Designing a minibinder against a dephospho-CoA kinase domain protein

The surface this binder covers combines a largely hydrophobic helix face, a cluster of charged side chains and neighbouring strands whose backbones offer hydrogen bonds. It belongs to dephospho-CoA kinase domain containing, isoform CRA_c, from Amniota.

Target sequence: MFLVGLTGGIASGKSSVIQVFQQLGCAVIDVDVIARHIVQPGCPAHRRIVEAFGTEVLLENGDINRKVLGDLIFNQPDRRQLLNSITHPEIRKEMMKETFKYFLRAGNVPTRLLVSTSF

Starting binder: SLMKEFMATTEKFFDTLLKFKDTGDEKYFQELKRLLRRINELALQIEIAAGIISGPHPAFQMELLIQ

A model of the two together, with the target as the first chain:
């Protein structure tokens, strides 16, 4: 296994770089995708977000309203810290699971793994 | 053990990555580069010890953290 890191802003062309790595056979762990998945209804983080911030942060279908939640934590370090304390453990667990899935995969060829994130 | 160190280092890398994502602080970016290099060293050592790869491979880490 060989792990490579990719970070960049939304307009940095990161998606084009990710596509090149995928064309080369690199497995990709996208932190932004994982972050969205672990807050879906039925996940522990979803329940804990509702407990901490109320149902006001939900869309009508029960999904997290990321705009509303983002507005709530904007310029509020204590609320951002609370949200991170709920979500980061779940994101970290999923990233570890994905990493070890590729590391423990049957095969003789070292897997190249790209970890991608936006900030 | 190598496996314990690999797991702990990888966990620290992802924790530091989330801190960098939240803050943009350059100190976390420098720490990420160090941790990434160490993760790849440990992975290679484990793969050699497990017989997956025969001997040290000259393919060194390329840390590609594009900002």
């Amino acid at each position: 296994m060989f792990l490579v890191g990719l970070t960049g802003g939304i307009a940095s062309g990161k998606s084009s770089v990710i596509q090149v790595f995928q064309q080369l056979g690199c497995a990709v762990i996208d932190v932004d995708v994982i972050a969205r998945h672990i807050v879906q209804p039925g996940c522990p983080a979803h329940r804990r977000i509702v407990e901490a911030f109320g149902t006001e942060v939900l869309l009508e279908n029960g999904d997290i309203n990321r705009k509303v939640l983002g507005d709530l934590i904007f310029n509020q370090p204590d609320r951002r810290q609370l949200l991170n304390s709920i979500t980061h453990p779940e994101i970290r667990k999923e990233m570890m699971k994905e990493t070890f899935k590729y590391f423990l995969r049957a095969g003789n060829v070292p897997t190249r793994l790209l970890v991608s994130t936006s900030f | 053990s190598l496996m314990k160190e690999f797991m702990a280092t990888t966990e620290k890398f992802f924790d530091t990555l989330l801190k960098f994502k939240d803050t943009g602080d350059e100190k976390y970016f420098q720490e990420l580069k160090r941790l990434l290099r160490r993760i790849n060293e440990l992975a290679l050592q484990i793969e050699i010890a497990a017989g997956i790869i025969s001997g040290p491979h000259p393919a060194f880490q390329m840390e590609l953290l594009i900002q």

The binder has 67 residues, forming two helices, a loop and a terminal strand. Every structure and outcome here is computed, and nothing is measured in a lab. Each trial mutates the baseline, the best design so far, and only improvements are carried forward. Mutated residues always belong to the binder, and the partners they touch to the target.

1. F6Y and T10A alter the first helix, where F6 touches target M1, F100 and F103, and T10 touches M96. The modelled interface improves, making this the baseline. The binder shifts, Y6 keeps only F103, and A10 still meets M96. These contacts do not explain the gain.

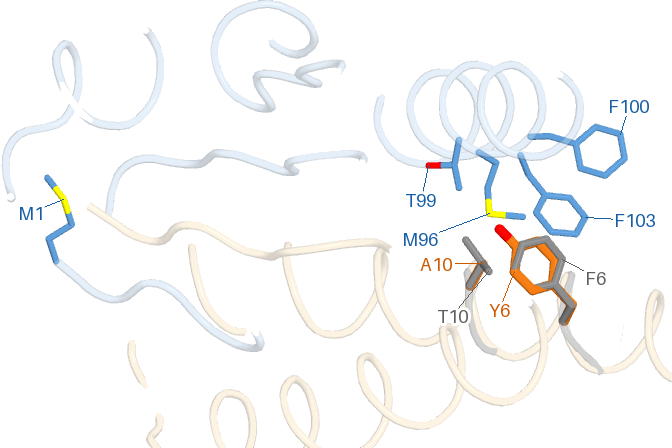
F6Y and T10A, with old side chains gray, new ones orange, and target M1, M96, T99, F100 and F103 blue. Dashes in these pictures mark polar contacts in a single prediction; the description keeps to bonds found in a majority of the models.

2. M62L, L64I and I66A change the strand. M62 lies against target T99 and V115, L64 against V4 and V115, and I66 against F2 and F119. The predicted effect is strongly negative. No reliable pose emerges, perhaps because the reshaped hydrophobic side chains fit poorly.

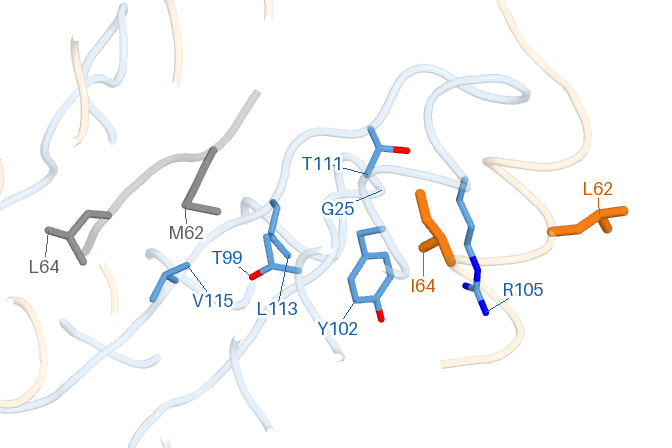
L64I and M62L laid onto the earlier pose, near target T99, L113 and V115.

3. A10T and E11D replace first-helix residues that both touch target M96, with E11 also against R92. The pair is predicted to boost binding greatly and joins the baseline. T10 keeps M96, while D11 forms a salt bridge with R92. The shorter acid may position its charge better, though neither mutation is tested alone.

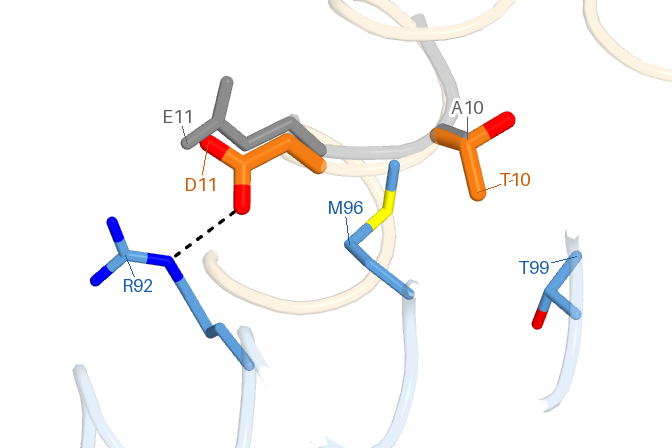
E11D and A10T beside target R92, M96 and T99.

4. A43I, in the second helix, accompanies L64M and L65Y in the strand. A43 touches target F103, L64 touches V115, and L65 meets V17 and L114 while pairing with the V115 and T117 backbone. The modelled interface deteriorates sharply. I43 adds M1, but the binder moves and both strand positions disengage, possibly because the new side chains cannot be accommodated.

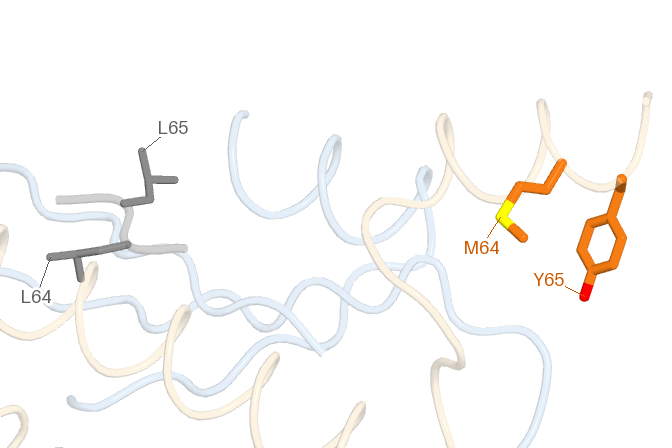
L65Y and L64M, with the old binder laid onto the new pose.

5. F14I and I52T affect the first helix and loop. F14 nestles among target M95, M96, T99 and V115, and I52 touches G107. Predicted binding diminishes greatly. In a shifted pose, I14 gains R92 but loses T99 and V115, and T52 has no stable partner. Isoleucine probably lacks the ring's reach from target helix to strand.

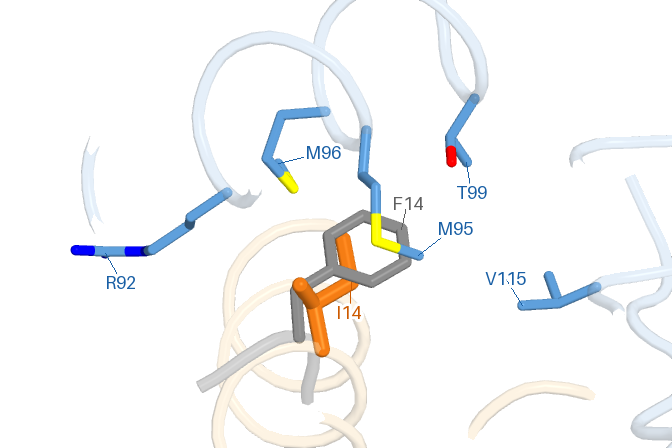
F14I among target R92, M95, M96, T99 and V115.

6. A59K and L65K put lysines in the loop and strand. A59 touches target A106, L65 touches V17 and L114, and both make backbone hydrogen bonds. Predicted binding is essentially unchanged, so the baseline stays. K59 adds G107 and P110, K65 loses V17, and the backbone bonds survive. Position 65 may rely mainly on its backbone, or the two effects may cancel.

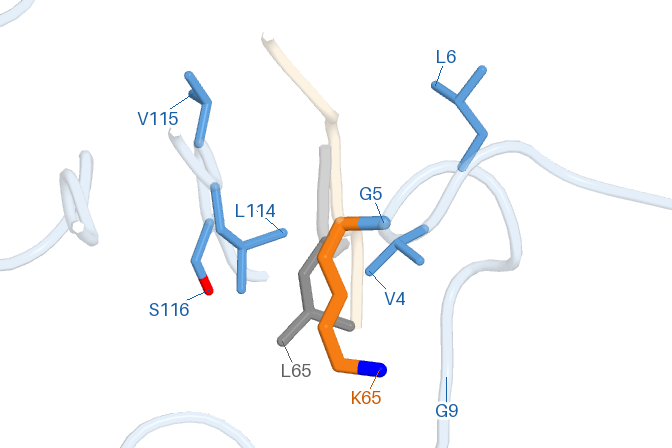
L65K near target L114, V115 and S116.

7. D15N and D22V remove two acids from the first helix. D15 rests on target R92, while D22 forms a salt bridge with R80 and a hydrogen bond with N84. The predicted effect is heavily negative. The binder cannot be placed with confidence, plausibly because valine can make neither polar interaction.

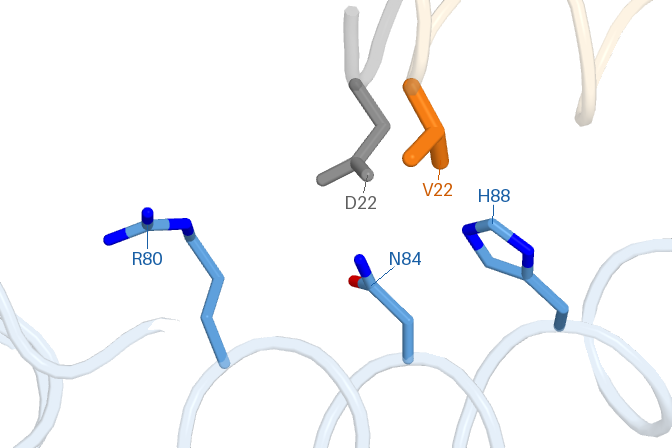
D22V beside target R80, N84 and H88.

8. D11M, L17V and Q61I span the first helix and strand. D11 pairs with target R92, L17 grazes V31, V115 and T117, and Q61 bonds to the T111 and L113 backbone. The modelled interface deteriorates severely, leaving no dependable pose. Losing the charge opposite R92 is one possible cause.

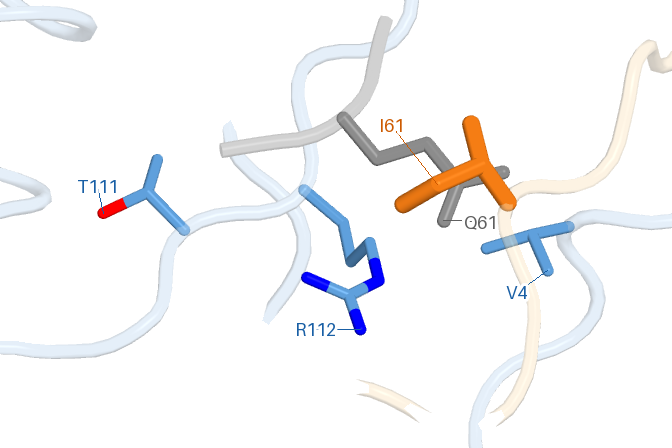
Q61I laid onto the earlier pose, near target V4, T111 and R112.

9. D15N returns with Q61E and E63L. D15 touches target R92, while Q61 and E63 pair backbone to backbone along T111, L113 and V115. Together they are predicted to diminish binding greatly. N15 keeps R92, but the pose changes, E61 detaches and L63 meets G5 instead. Lost strand pairing is the likely cost.

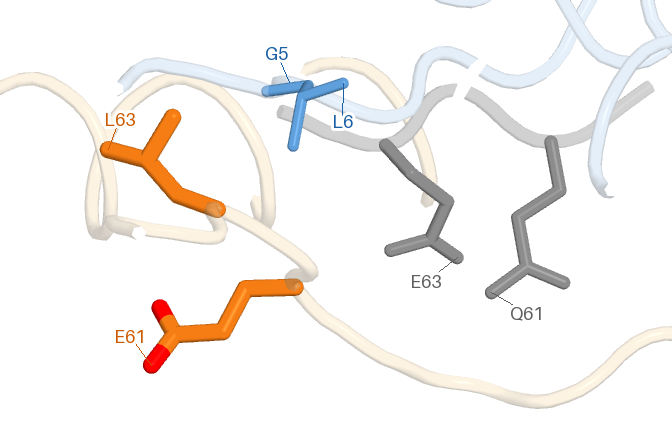
E63L and Q61E near target G5 and L6, with the old binder laid onto the new pose.

10. L18F, F20P and G24A cluster around the end of the first helix. L18 sits against target H88, I91 and R92, F20 touches F119, and G24 brushes it. The predicted effect is large and negative, with no trustworthy pose. Proline may disrupt the helix, and phenylalanine may crowd the leucine's site.

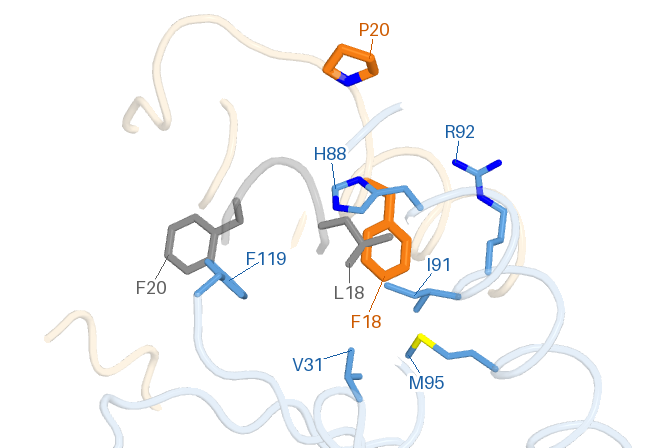
L18F and F20P with target H88, I91, R92 and F119.

11. Y6F, in the first helix, comes with loop mutations S54D and A59K. Y6 touches target F103, S54 has no stable partner, and A59 meets A106 and the T111 backbone. The modelled interface improves, and all three enter the baseline. F6 keeps F103 and D54 stays free, while K59 reaches P110 and hydrogen bonds to the G107 backbone. That reach may help, although K59 brings no net gain alongside L65K in trial 6.

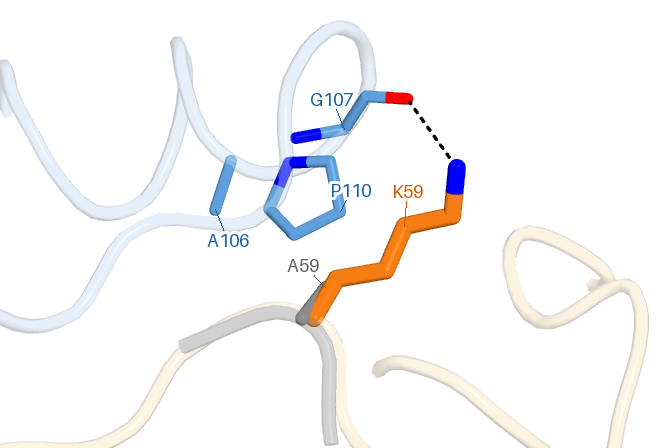
A59K beside target A106, G107 and P110.

12. F60L and I66L lie at opposite ends of the strand. F60 fits among target Y102, F103, A106 and L113, and I66 bonds to the G5 backbone. Expected binding diminishes sharply. Neither leucine holds a lasting contact, suggesting that the aromatic ring helps anchor the strand.

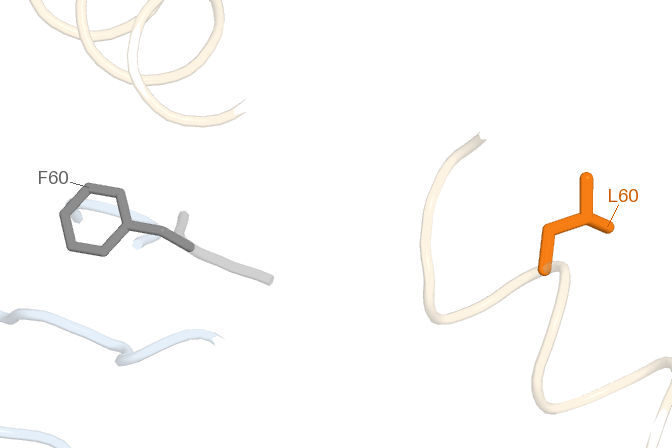
F60L, with the old binder laid onto the new pose.

13. Q61S and Q67L replace strand glutamines that pair with the target backbone and also hydrogen bond to R112 and T7, respectively. The modelled interface deteriorates greatly. S61 only grazes F2, while L67 meets L6, K14 and V17 and switches its backbone pairing to T7. The strand appears to slip out of alignment.

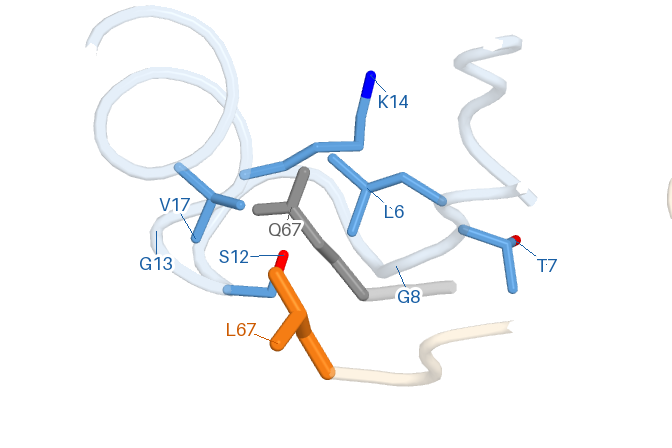
Q67L near target L6, T7, K14 and V17, with the old binder laid onto the new pose.

14. F14W and E47D change one residue in each helix. F14 contacts target M95, M96 and V115, and E47 brushes F103. The predicted effect is negative. W14 keeps those partners and adds a hydrogen bond to T99, but D47 loses touch and binder D11 leaves target M96. The larger ring may disturb nearby packing.

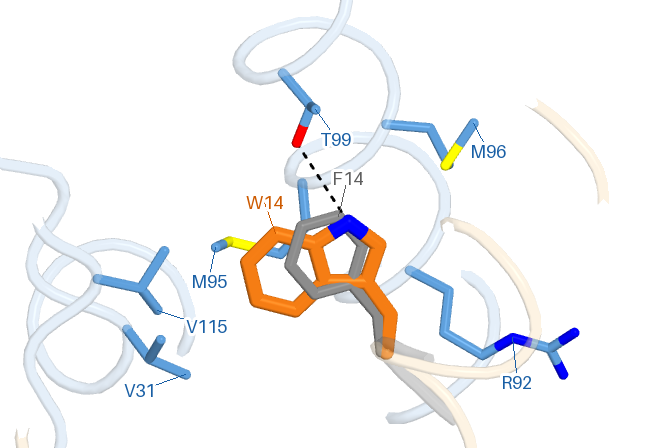
F14W among target M95, M96, T99 and V115.

15. G24W and M62W introduce tryptophans after the first helix and in the strand. G24 skims target F119, and M62 rests on T99 and V115. The pair is predicted to diminish binding substantially. W24 settles against F119, but W62 loses T99 and scarcely reaches V115. A rigid indole probably cannot fit where flexible methionine does.

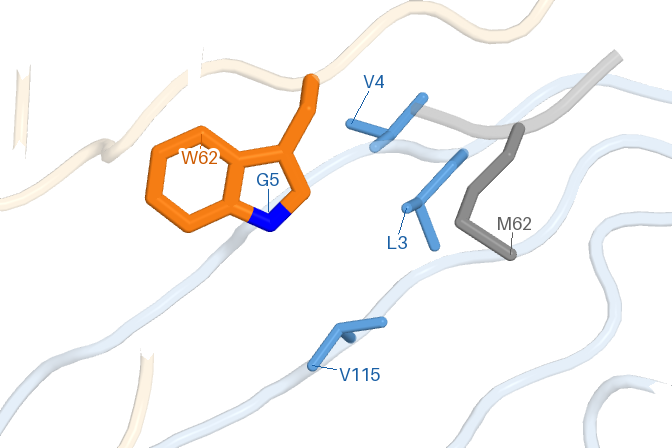
M62W near target L3, V4, G5 and V115, with the old binder laid onto the new pose.

16. I52A, L65A and Q67N shorten loop and strand side chains. I52 grazes target G107, L65 touches L3, F21, L114 and S116, and Q67 bonds to G5, T7, T117 and F119. The predicted effect is neutral, and the baseline stands. A52 is free and A65 packs only against L114, yet A65 and N67 retain backbone bonds along V115, T117 and F119. Pairing seems to matter more here than side-chain packing.

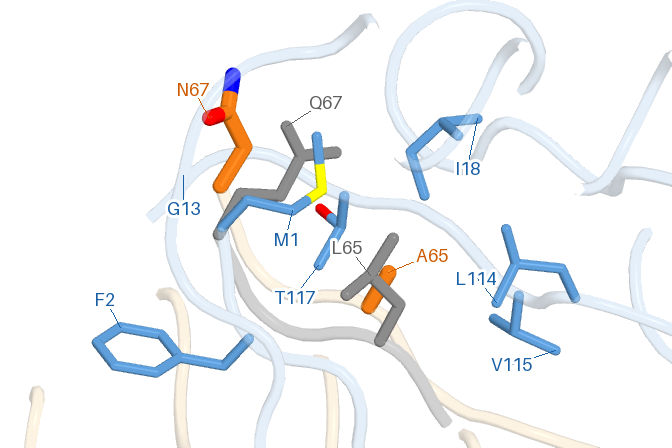
L65A and Q67N with target M1, L114, V115 and T117.

17. L32M and L65P alter the second helix and strand. L32 lightly touches target F2, while L65 adds backbone bonds with V115 and T117 to its packing. The modelled interface deteriorates drastically. The binder moves and both positions disengage. Proline lacks the amide hydrogen that lysine and alanine retain, so it probably breaks the pairing.

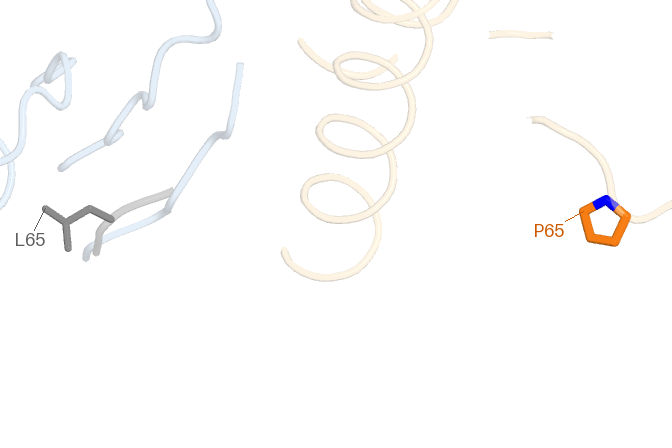
L65P, with the old binder laid onto the new pose.

18. L18I, F29H and A43R involve both helices. L18 touches target H88, I91, R92 and M95, F29 touches F2, and A43 touches F103. Predicted binding diminishes steeply. I18 keeps its partners and R43 bonds to the F103 backbone, but H29 leaves F2 and binder D22 loses its salt bridge to R80. These losses may outweigh the new bond.

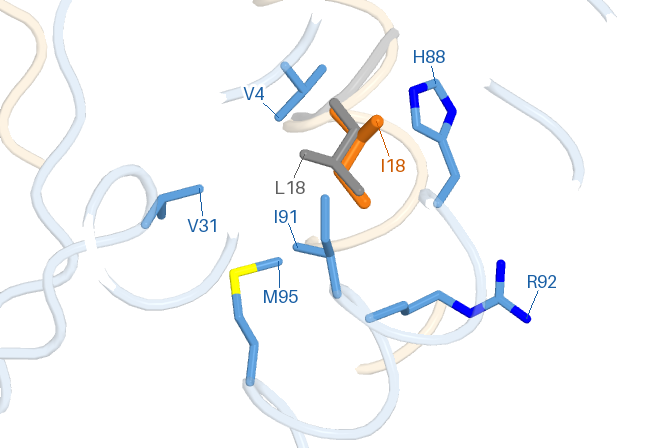
L18I among target H88, I91, R92 and M95.

19. Q61I and M62P change strand neighbours. Q61 bonds to target T111, R112 and L113, and M62 lies on T99 and V115. The predicted effect is strongly negative. The binder repositions, and both new residues merely brush F2. Proline likely distorts the strand, and isoleucine cannot replace glutamine's side-chain hydrogen bond.

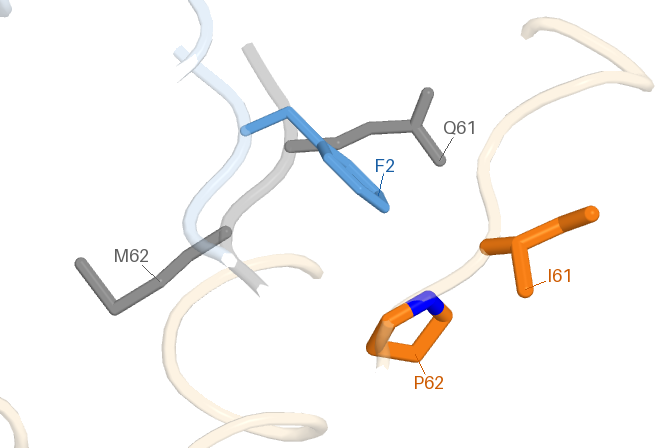
Q61I and M62P near target F2, with the old binder laid onto the new pose.

The best design comes from trial 11 and differs from the start by E11D, S54D and A59K, since both mutations of trial 1 are reversed. Its interface is confidently modelled, and its predicted binding is far better than the starting binder's.

Final binder: SLMKEFMATTDKFFDTLLKFKDTGDEKYFQELKRLLRRINELALQIEIAAGIIDGPHPKFQMELLIQ

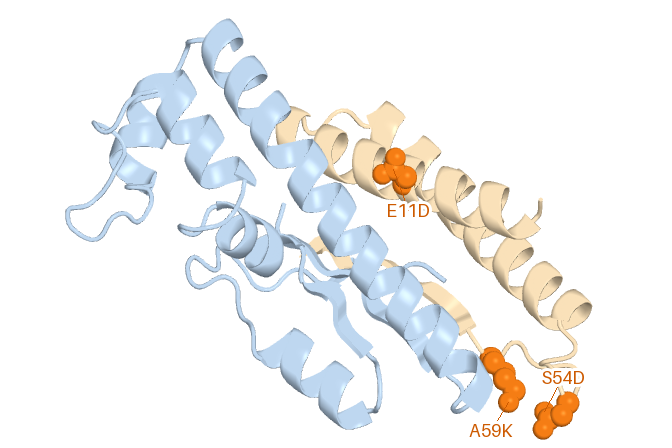
The final complex, with the target pale blue, the binder pale orange and side chains that differ from the start as orange spheres.

Against this target, the predictions favor a hydrophobic first-helix face with charges at its edge. Binder F6, F14 and L18 cover the target helix from F103 to H88, and phenylalanine appears to suit position 14 better than isoleucine or tryptophan. Acids at binder positions 11 and 22 meet target R92 and R80, while binder K21 meets target D32. In the second helix, binder F29 supplies a ring for target F2.

The predictions also favor a binder strand paired along target T111 to F119, with lysine just ahead of it at 59, an aromatic ring at 60, glutamine at 61 and flexible methionine at 62. Binder position 65 tolerates lysine or alanine while its backbone stays paired. The changes to avoid are prolines in the helix or strand, bulky rings at 62 or 65, and removal of the salt-bridging acids. Because the mutations come in groups, each single-position preference remains an inference.